The surface covered by this 77-residue helical minibinder runs from the target's N-terminal tail along one face of a nearby helix, with a neighboring loop at its edge. It mixes exposed hydrophobic side chains with several basic ones. The target was the bacterial UPF0102 protein SAMN02745108_01709. All structures here were computed, and each effect on binding came from a predictive model, not from an experiment.

Target sequence: MLSAKHDNKKKGRFAELHAMAFLQRKGCTILAKNYRYLNGELDIVAKDSQGTILFVEVKSVWTADKGSPASRITPQKQFRIWKTAAHFLHHHGGQNQKSRFDVICMDRSEGKAEIRYYTDAFIACRVIPEC

Starting binder sequence: MKYTVEEAIEIVKKNRDNPIEVLVVLSDLFMQNPKDVEEFFKVYIKEDREYGKKIFIKFLKQILGMDAEDIEKILPN

In silico complex, binder last:
Amino acid sequence: MLSAKHDNKKKGRFAELHAMAFLQRKGCTILAKNYRYLNGELDIVAKDSQGTILFVEVKSVWTADKGSPASRITPQKQFRIWKTAAHFLHHHGGQNQKSRFDVICMDRSEGKAEIRYYTDAFIACRVIPEC
Amino acid sequence: MKYTVEEAIEIVKKNRDNPIEVLVVLSDLFMQNPKDVEEFFKVYIKEDREYGKKIFIKFLKQILGMDAEDIEKILPN
Repeated sequence: MLSAKHDNKKKGRFAELHAMAFLQRKGCTILAKNYRYLNGELDIVAKDSQGTILFVEVKSVWTADKGSPASRITPQKQFRIWKTAAHFLHHHGGQNQKSRFDVICMDRSEGKAEIRYYTDAFIACRVIPEC
Repeated sequence: MKYTVEEAIEIVKKNRDNPIEVLVVLSDLFMQNPKDVEEFFKVYIKEDREYGKKIFIKFLKQILGMDAEDIEKILPN
């Protein structure tokens, strides 16, 4: 018998699953899920139809309208994401591979799931010289 | 989104080759009522035992995070 009890890990998995479906419906290919390097993790790595690699952070939030999606990812976490993305690109990207950092917020309020997609949502690592 | 179990079965049949979409439907049923997921699989396995068991195990393991021992206890015969 399946339990009705939910924990934060299950809520996160539901949010990531819906985010992946959303990206597929927009024509993206899912390249990786929960890609890890050292102390960092990429929630979803996808590639759009133009060949740009998307590093997508998924947030399961109730109040997506209260602020910028970037304000919900600490600078320390943004740096860990960037470092993990750099590792991904080093091992899986070609020369001059286009990439960006996106955020998907999923609000699940009273059984309704709404997705908000924010492209180019944070730039914490863009000041790196000559990448 | 709300589904009857019958509607969910039809959506899964149409999307059999896209596991992400199938798991989304099952996740939505679970959020409605876990018993609807159980009923879904009881009905679905009668029509397609191998696919039905495969996707049920995938849902339990990957989405609900169950380990192999717990999954074995609840698999339909």

In the starting model, the binder's second helix lay along the target helix, from Phe14 to Arg25. Its third helix met the target's tail around Leu2, and its fourth approached target Lys10, Phe14 and Leu17. All substitutions were made in the binder, and each variant was built from and compared with the parent sequence, the best design up to that point.

The first variant changed Val37 to Arg and Ile63 to Leu, and predicted binding was greatly reduced. Val37 had rested against target Leu2, and Ile63 against target Phe14 and Leu17. The variant could not be placed reliably, so its contacts were unknown. A long, charged arginine is a plausible misfit beside a leucine, though the differently branched side chain at position 63 may also have contributed.

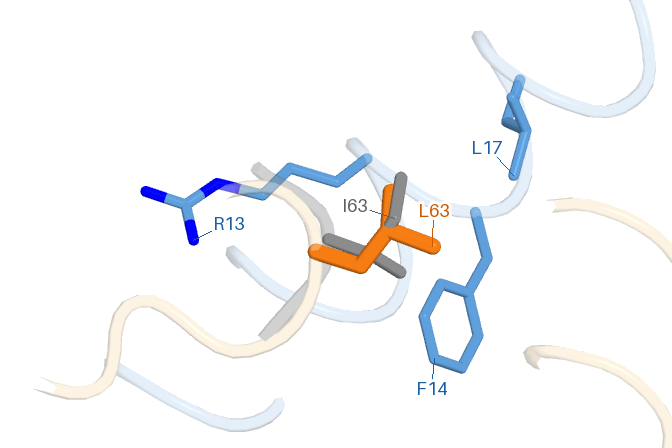
Ile63 to Leu is shown near target Arg13, Phe14 and Leu17, with the old side chain in gray, the new one in orange and target residues in blue. Here and below, any dashes link polar atoms that lie close in one sampled model; the discussion ignores those that don't recur across predictions.

Changing Asn18 to Lys, Leu23 to Phe and Glu38 to Ala had a strongly negative predicted effect. Asn18 had hydrogen-bonded to target Gln24, Leu23 had touched target Leu17, and Glu38 had held the target's tail through a hydrogen bond to the Leu2 backbone. No dependable arrangement emerged. Alanine's side chain cannot make that bond, and the bulkier newcomers may have fitted poorly, but their effects could not be separated.

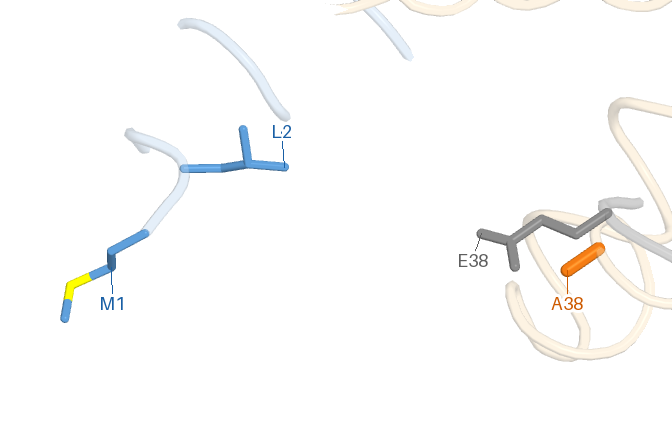
Glu38 to Ala is shown with target Met1 and Leu2.

The variant with Asn18 to Asp and Ile20 to Val ranked far lower, and its position on the target was uncertain. In the parent sequence, Ile20 lay against target Met20, Ala21 and Gln24. Valine offers less hydrophobic surface, while aspartate gives up the amide with which Asn18 could donate a hydrogen bond to target Gln24. Either change might have loosened this end of the interface.

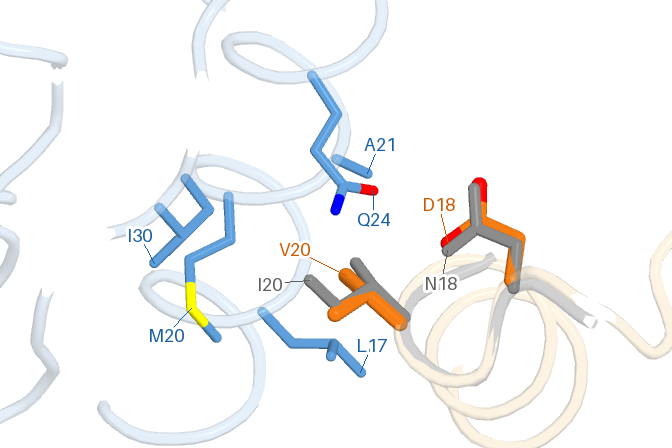
Ile20 to Val and Asn18 to Asp are shown near target Met20, Ala21 and Gln24, with the variant laid onto the earlier design's pose.

Ser27 to Gln together with Glu38 to Gln was predicted to weaken binding severely. The model found no convincing way to dock this variant. Ser27 had sat against target Phe14, where a longer side chain may not fit. Glutamine at position 38 kept glutamate's length but lacked its charge, which might matter close to the target's N-terminus.

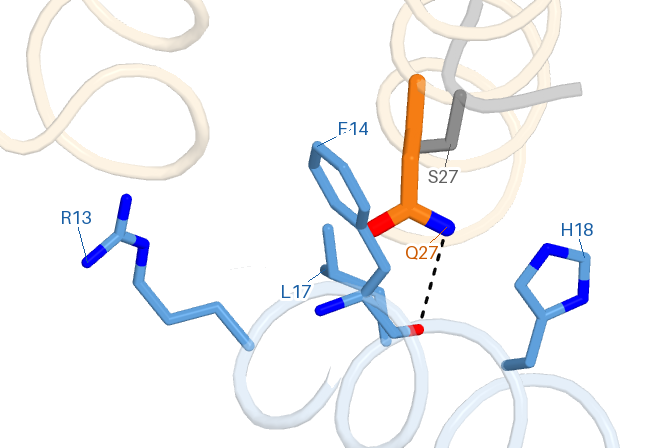
Ser27 to Gln is shown among target Arg13, Phe14, Leu17 and His18.

With Met31 to Leu and Ile63 to Ala, predicted binding was greatly improved, and this variant became the parent sequence. Leu31 kept methionine's contacts with target His6, Phe14 and Arg108 and also reached target Trp62. Ala63 gave up target Leu17 but stayed against Phe14. Nearby, binder Gln62 gained a hydrogen bond to target Lys33, and the backbone of binder Leu64 gained one to target Arg13. The smaller alanine may have let the fourth helix settle closer while leucine filled an aromatic niche, although neither substitution was tested alone.

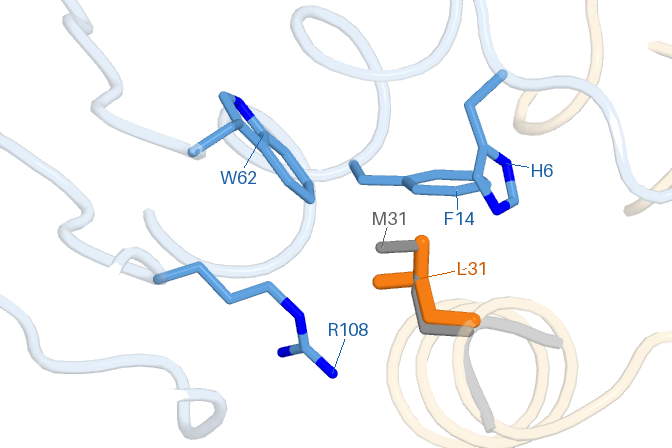
Met31 to Leu is shown with target His6, Phe14, Trp62 and Arg108.

A variant carrying Leu23 to Gln, Phe30 to Leu and Pro34 to Leu was expected to be a much weaker binder. Leu23 had covered target Leu17, Phe30 had spanned target Leu2, Ser3, His6 and Phe14, and Pro34 had lain along the tail. With no trustworthy model of the new complex, the cause remained open. The changes put a polar group at a hydrophobic contact, removed a broad ring and replaced a rigid proline, all at once.

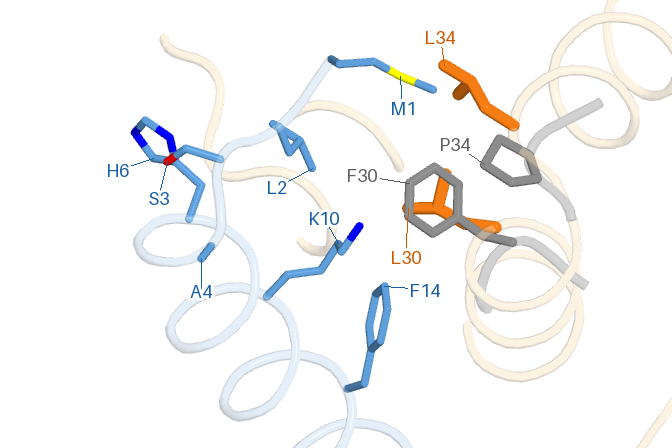
Phe30 to Leu and Pro34 to Leu are shown near target Leu2, Ser3, Ala4, His6 and Phe14.

Leu31 to Met combined with Val37 to Leu ranked far below the parent sequence. Met31 retained only target Phe14, losing His6, Trp62 and Arg108, and Leu37 did not maintain valine's contact with target Leu2. The salt bridge from binder Asp28 to target Arg108 also disappeared, as did contacts from binder Phe30 and Pro34 to target His6 and Leu2, respectively. Both substitutions preserved hydrophobicity, which suggested that shape mattered too.

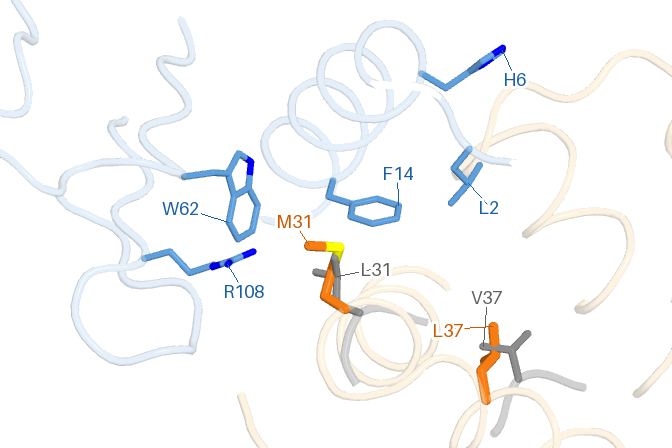
Leu31 to Met and Val37 to Leu are shown with target Leu2, His6, Phe14, Trp62 and Arg108.

For Phe30 to Tyr and Ile74 to Tyr, the predicted effect was positive, and both were carried forward. Tyr30 stayed against target Leu2 and Phe14 and added hydrogen bonds to target Lys10 and the Ser3 backbone. Ile74 had only grazed target Leu2, whereas Tyr74 lay against Met1 and Leu2 and hydrogen-bonded to the Met1 backbone. Tyrosine probably suits an extended tail because its ring covers hydrophobic side chains while its hydroxyl meets exposed backbone. The gain came despite loss of the bond between binder Leu64 and target Arg13.

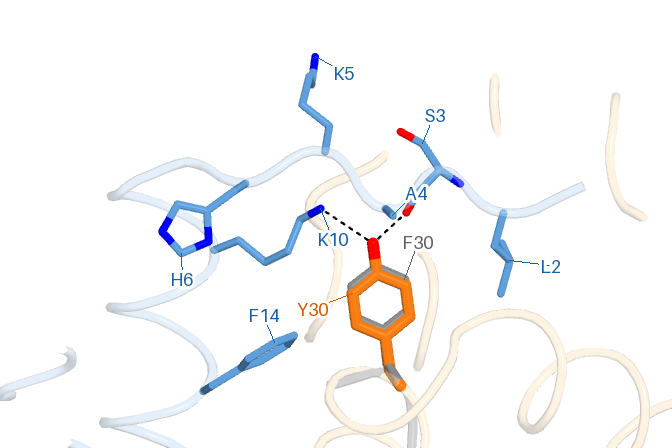
Phe30 to Tyr is shown near target Leu2, Ser3, Lys10 and Phe14.

The combination of Met1 to Ser, Pro19 to Leu and Lys58 to Glu was predicted to strengthen binding and became the new parent sequence. Binder position 1 merely brushed target Lys112 before and after, and positions 19 and 58 had no consistent target contact. Elsewhere, the backbones of binder Ala63 and Leu64 gained hydrogen bonds to target Arg13, while Tyr30 lost its bonds to target Ser3 and Lys10, and Pro34 left target Leu2. Direct contacts did not explain the improvement, which may have come from a subtle shift in the binder's helices.

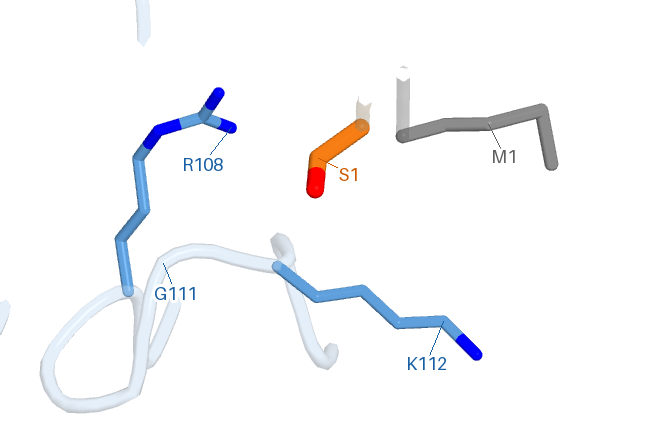
Met1 to Ser is shown near target Arg108, Gly111 and Lys112.

Ser27 to Pro with Leu64 to Phe sharply reduced predicted binding and left the complex poorly defined. Both original residues had touched target Phe14, and the Leu64 backbone had bonded to target Arg13. Proline lacks the backbone hydrogen needed within a helix and may have distorted the main binding helix. Phenylalanine may also have crowded the space beside target Phe14.

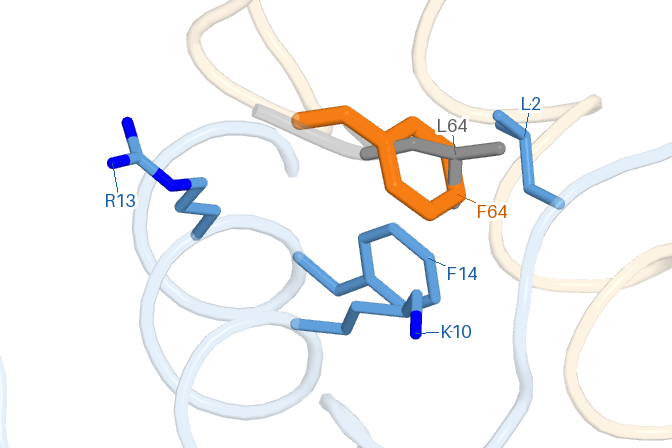
Leu64 to Phe is shown with target Leu2, Lys10, Arg13 and Phe14.

Ser1 to Gly and Gly65 to Pro gave a variant that ranked much lower. Gly1 lost the faint contact with target Lys112, and Pro65 met target His6 where glycine had skimmed Arg13. Binder Tyr30, Phe59 and Gln62 gained interactions with target Lys10, Phe14 and Arg13, respectively. However, binder Leu31 lost target Arg108, and Pro34 and Val37 lost their contacts with target Ser3 and Leu2. Proline may have redirected the loop after the fourth helix, so that new contacts came at the expense of more useful ones.

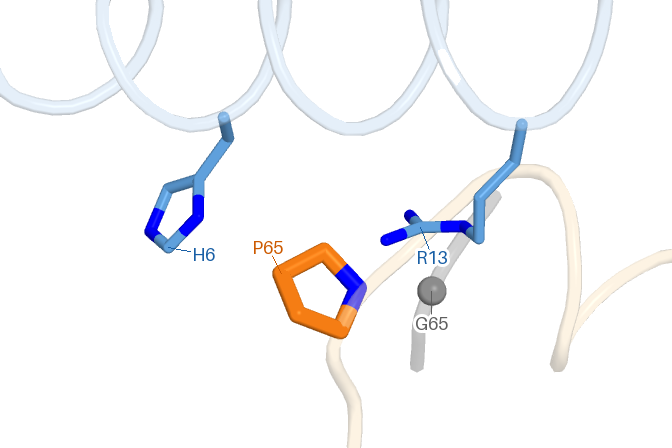
Gly65 to Pro is shown with target His6 and Arg13, with the old binder laid onto the new pose.

The predicted effect of Glu21 to Asn and Leu60 to Phe was strongly negative. Glu21 had formed a salt bridge with target Arg25, but the shorter, neutral asparagine only grazed target Ala21 and Gln24. Phe60 lost leucine's slight contact with target Leu2. Binder Leu31 also separated from target Trp62 and Arg108, and Pro34 from target Ser3, suggesting a disturbance wider than the missing charge pair.

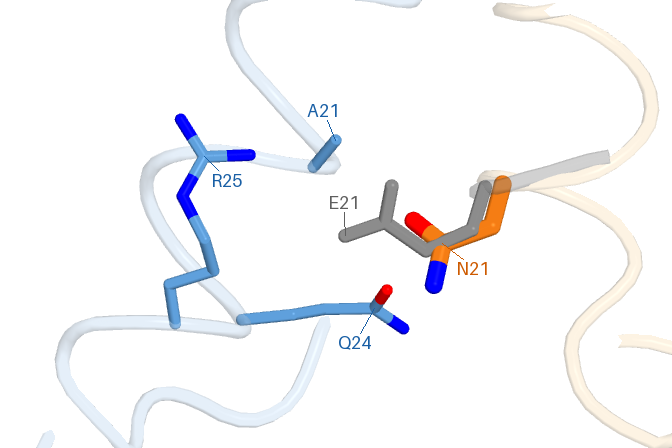
Glu21 to Asn is shown with target Ala21, Gln24 and Arg25.

Leu31 to Met, this time with Tyr44 to Gln, was predicted to weaken binding. Methionine again kept target Phe14 but lost Trp62 and Arg108, and binder Tyr74 lost its bond to the target Met1 backbone. Neither residue at position 44 engaged the target consistently. The repeated pattern supported leucine as the better fit at position 31, although an effect of Gln44 on the binder's own fold could not be excluded.

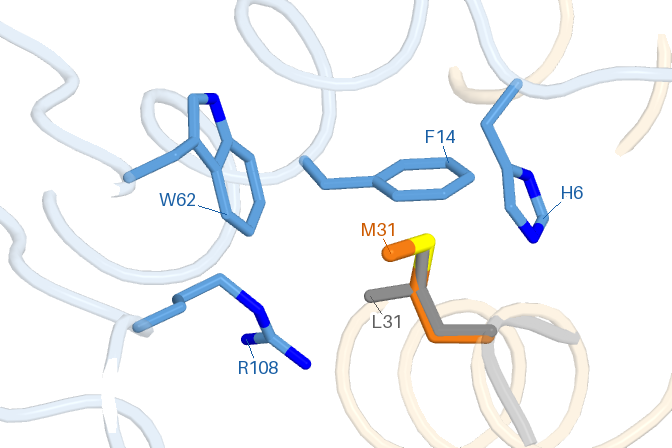
Leu31 to Met is shown with target His6, Phe14, Trp62 and Arg108.

With Pro34 to Leu, Glu38 to Met and Tyr74 to Ile, the design was expected to be a far weaker binder. All three original residues had held the target's tail, Glu38 and Tyr74 through hydrogen bonds to its backbone. None of the replacements kept a lasting contact, and binder Val37 lost target Leu2 as well. Binder Tyr30 regained its bond to target Lys10, but hydrophobic side chains alone apparently could not secure the tail.

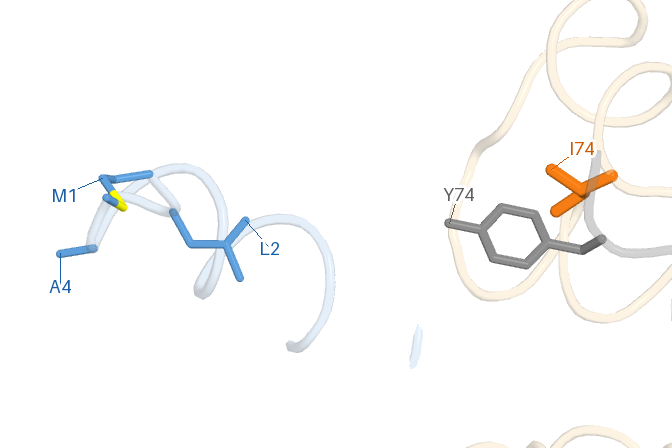
Tyr74 to Ile is shown with target Met1, Leu2 and Ala4.

Replacing Asn18 with His and Glu21 with Lys reduced predicted binding substantially. The hydrogen bond to target Gln24 and the salt bridge to target Arg25 both vanished, and lysine brought a positive charge near that arginine, which was probably unfavorable. Binder Ile20 picked up target Leu17, while Tyr74 slipped off target Leu2.

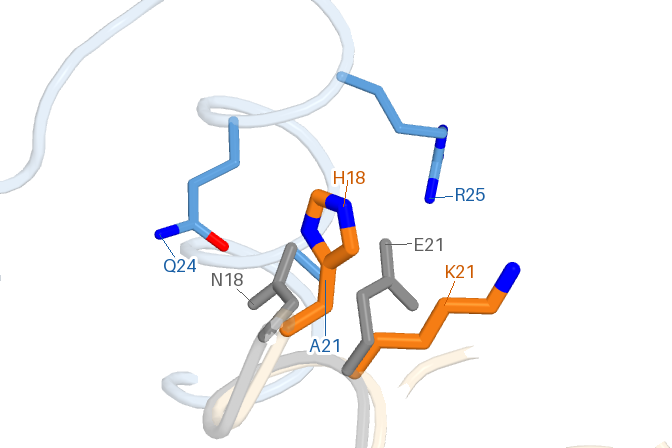
Glu21 to Lys and Asn18 to His are shown with target Ala21, Gln24 and Arg25.

Ile20 to Val paired with Leu31 to Tyr ranked far lower than the parent sequence. Val20 kept isoleucine's partners, target Met20, Ala21 and Gln24. Tyr31 retained target Trp62 and Arg108 and reached His6, but lost Phe14. Binder Tyr30 and Pro34 gained interactions with the target Ser3 backbone and Ala4, respectively. The contacts pointed toward an ill-fitting ring at position 31, yet both variants containing Val20 fared badly, so valine remained suspect.

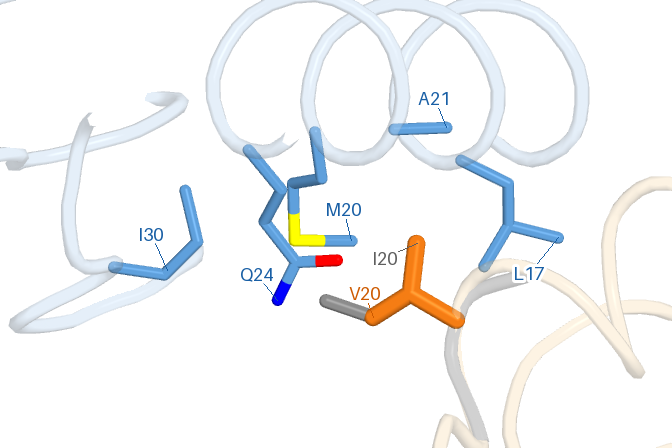
Ile20 to Val is shown near target Leu17, Met20, Ala21 and Gln24.

Ser1 to Pro and Ala63 to Val had a large negative predicted effect. Pro1 lost the marginal contact with target Lys112, while Val63 preserved both the contact with target Phe14 and the backbone bond to Arg13. The losses appeared at the target's tail, where binder Pro34 left Ser3, Val37 left Leu2, and Glu38 lost its bond to the Leu2 backbone. The bulkier valine may have shifted the binder, but the local contacts did not establish this.

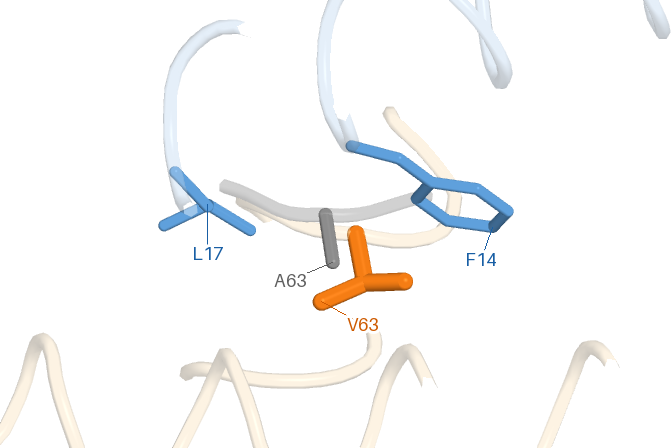
Ala63 to Val is shown with target Phe14 and Leu17.

The best design overall was the parent sequence established by the ninth variant. It carried Met1 to Ser, Pro19 to Leu, Phe30 to Tyr, Met31 to Leu, Lys58 to Glu, Ile63 to Ala and Ile74 to Tyr. It ranked far above the starting design, and its interface was predicted with confidence.

Final binder sequence: SKYTVEEAIEIVKKNRDNLIEVLVVLSDLYLQNPKDVEEFFKVYIKEDREYGKKIFIEFLKQALGMDAEDIEKYLPN

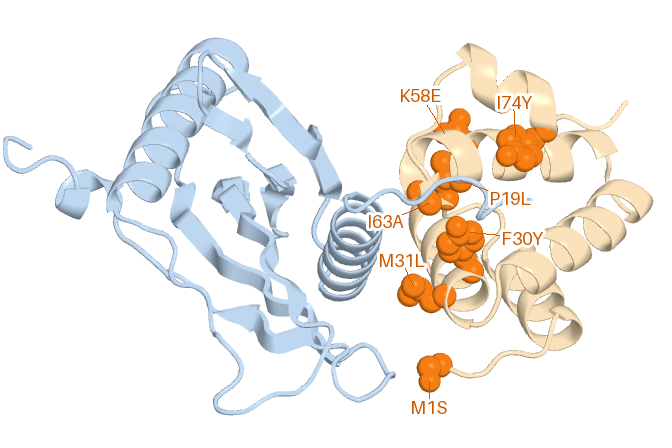
The whole final complex is shown with the target in pale blue, the binder in pale orange and the side chains that differ from the start as orange spheres.

Because substitutions always came in groups, the preferences at single positions remain inferences. The predictions favor a close fit around target Phe14, with small side chains at binder positions 27 and 63, tyrosine at 30, and leucine at 31 and 64, with Leu31 also reaching target Trp62 and Arg108. Along the target helix, they favor hydrophobic Ile20, Leu23 and Val24 on the binder, flanked by polar pairs: binder Asn18 with target Gln24, Glu21 with target Arg25, and Asp28 with target His18 and Arg108. On the binder's fourth helix, Gln62 meets target Lys33, and the backbone at 63 and 64 meets target Arg13.

At the target's tail, the predictions favor compact Pro34 and Val37 on the binder, together with Tyr30, Glu38 and Tyr74, whose side chains can hydrogen-bond to exposed backbone. They disfavor extra bulk around target Phe14, new prolines at binder positions 27 and 65, loss of the acid facing target Arg25, and purely hydrophobic replacements for the residues that bond to the tail.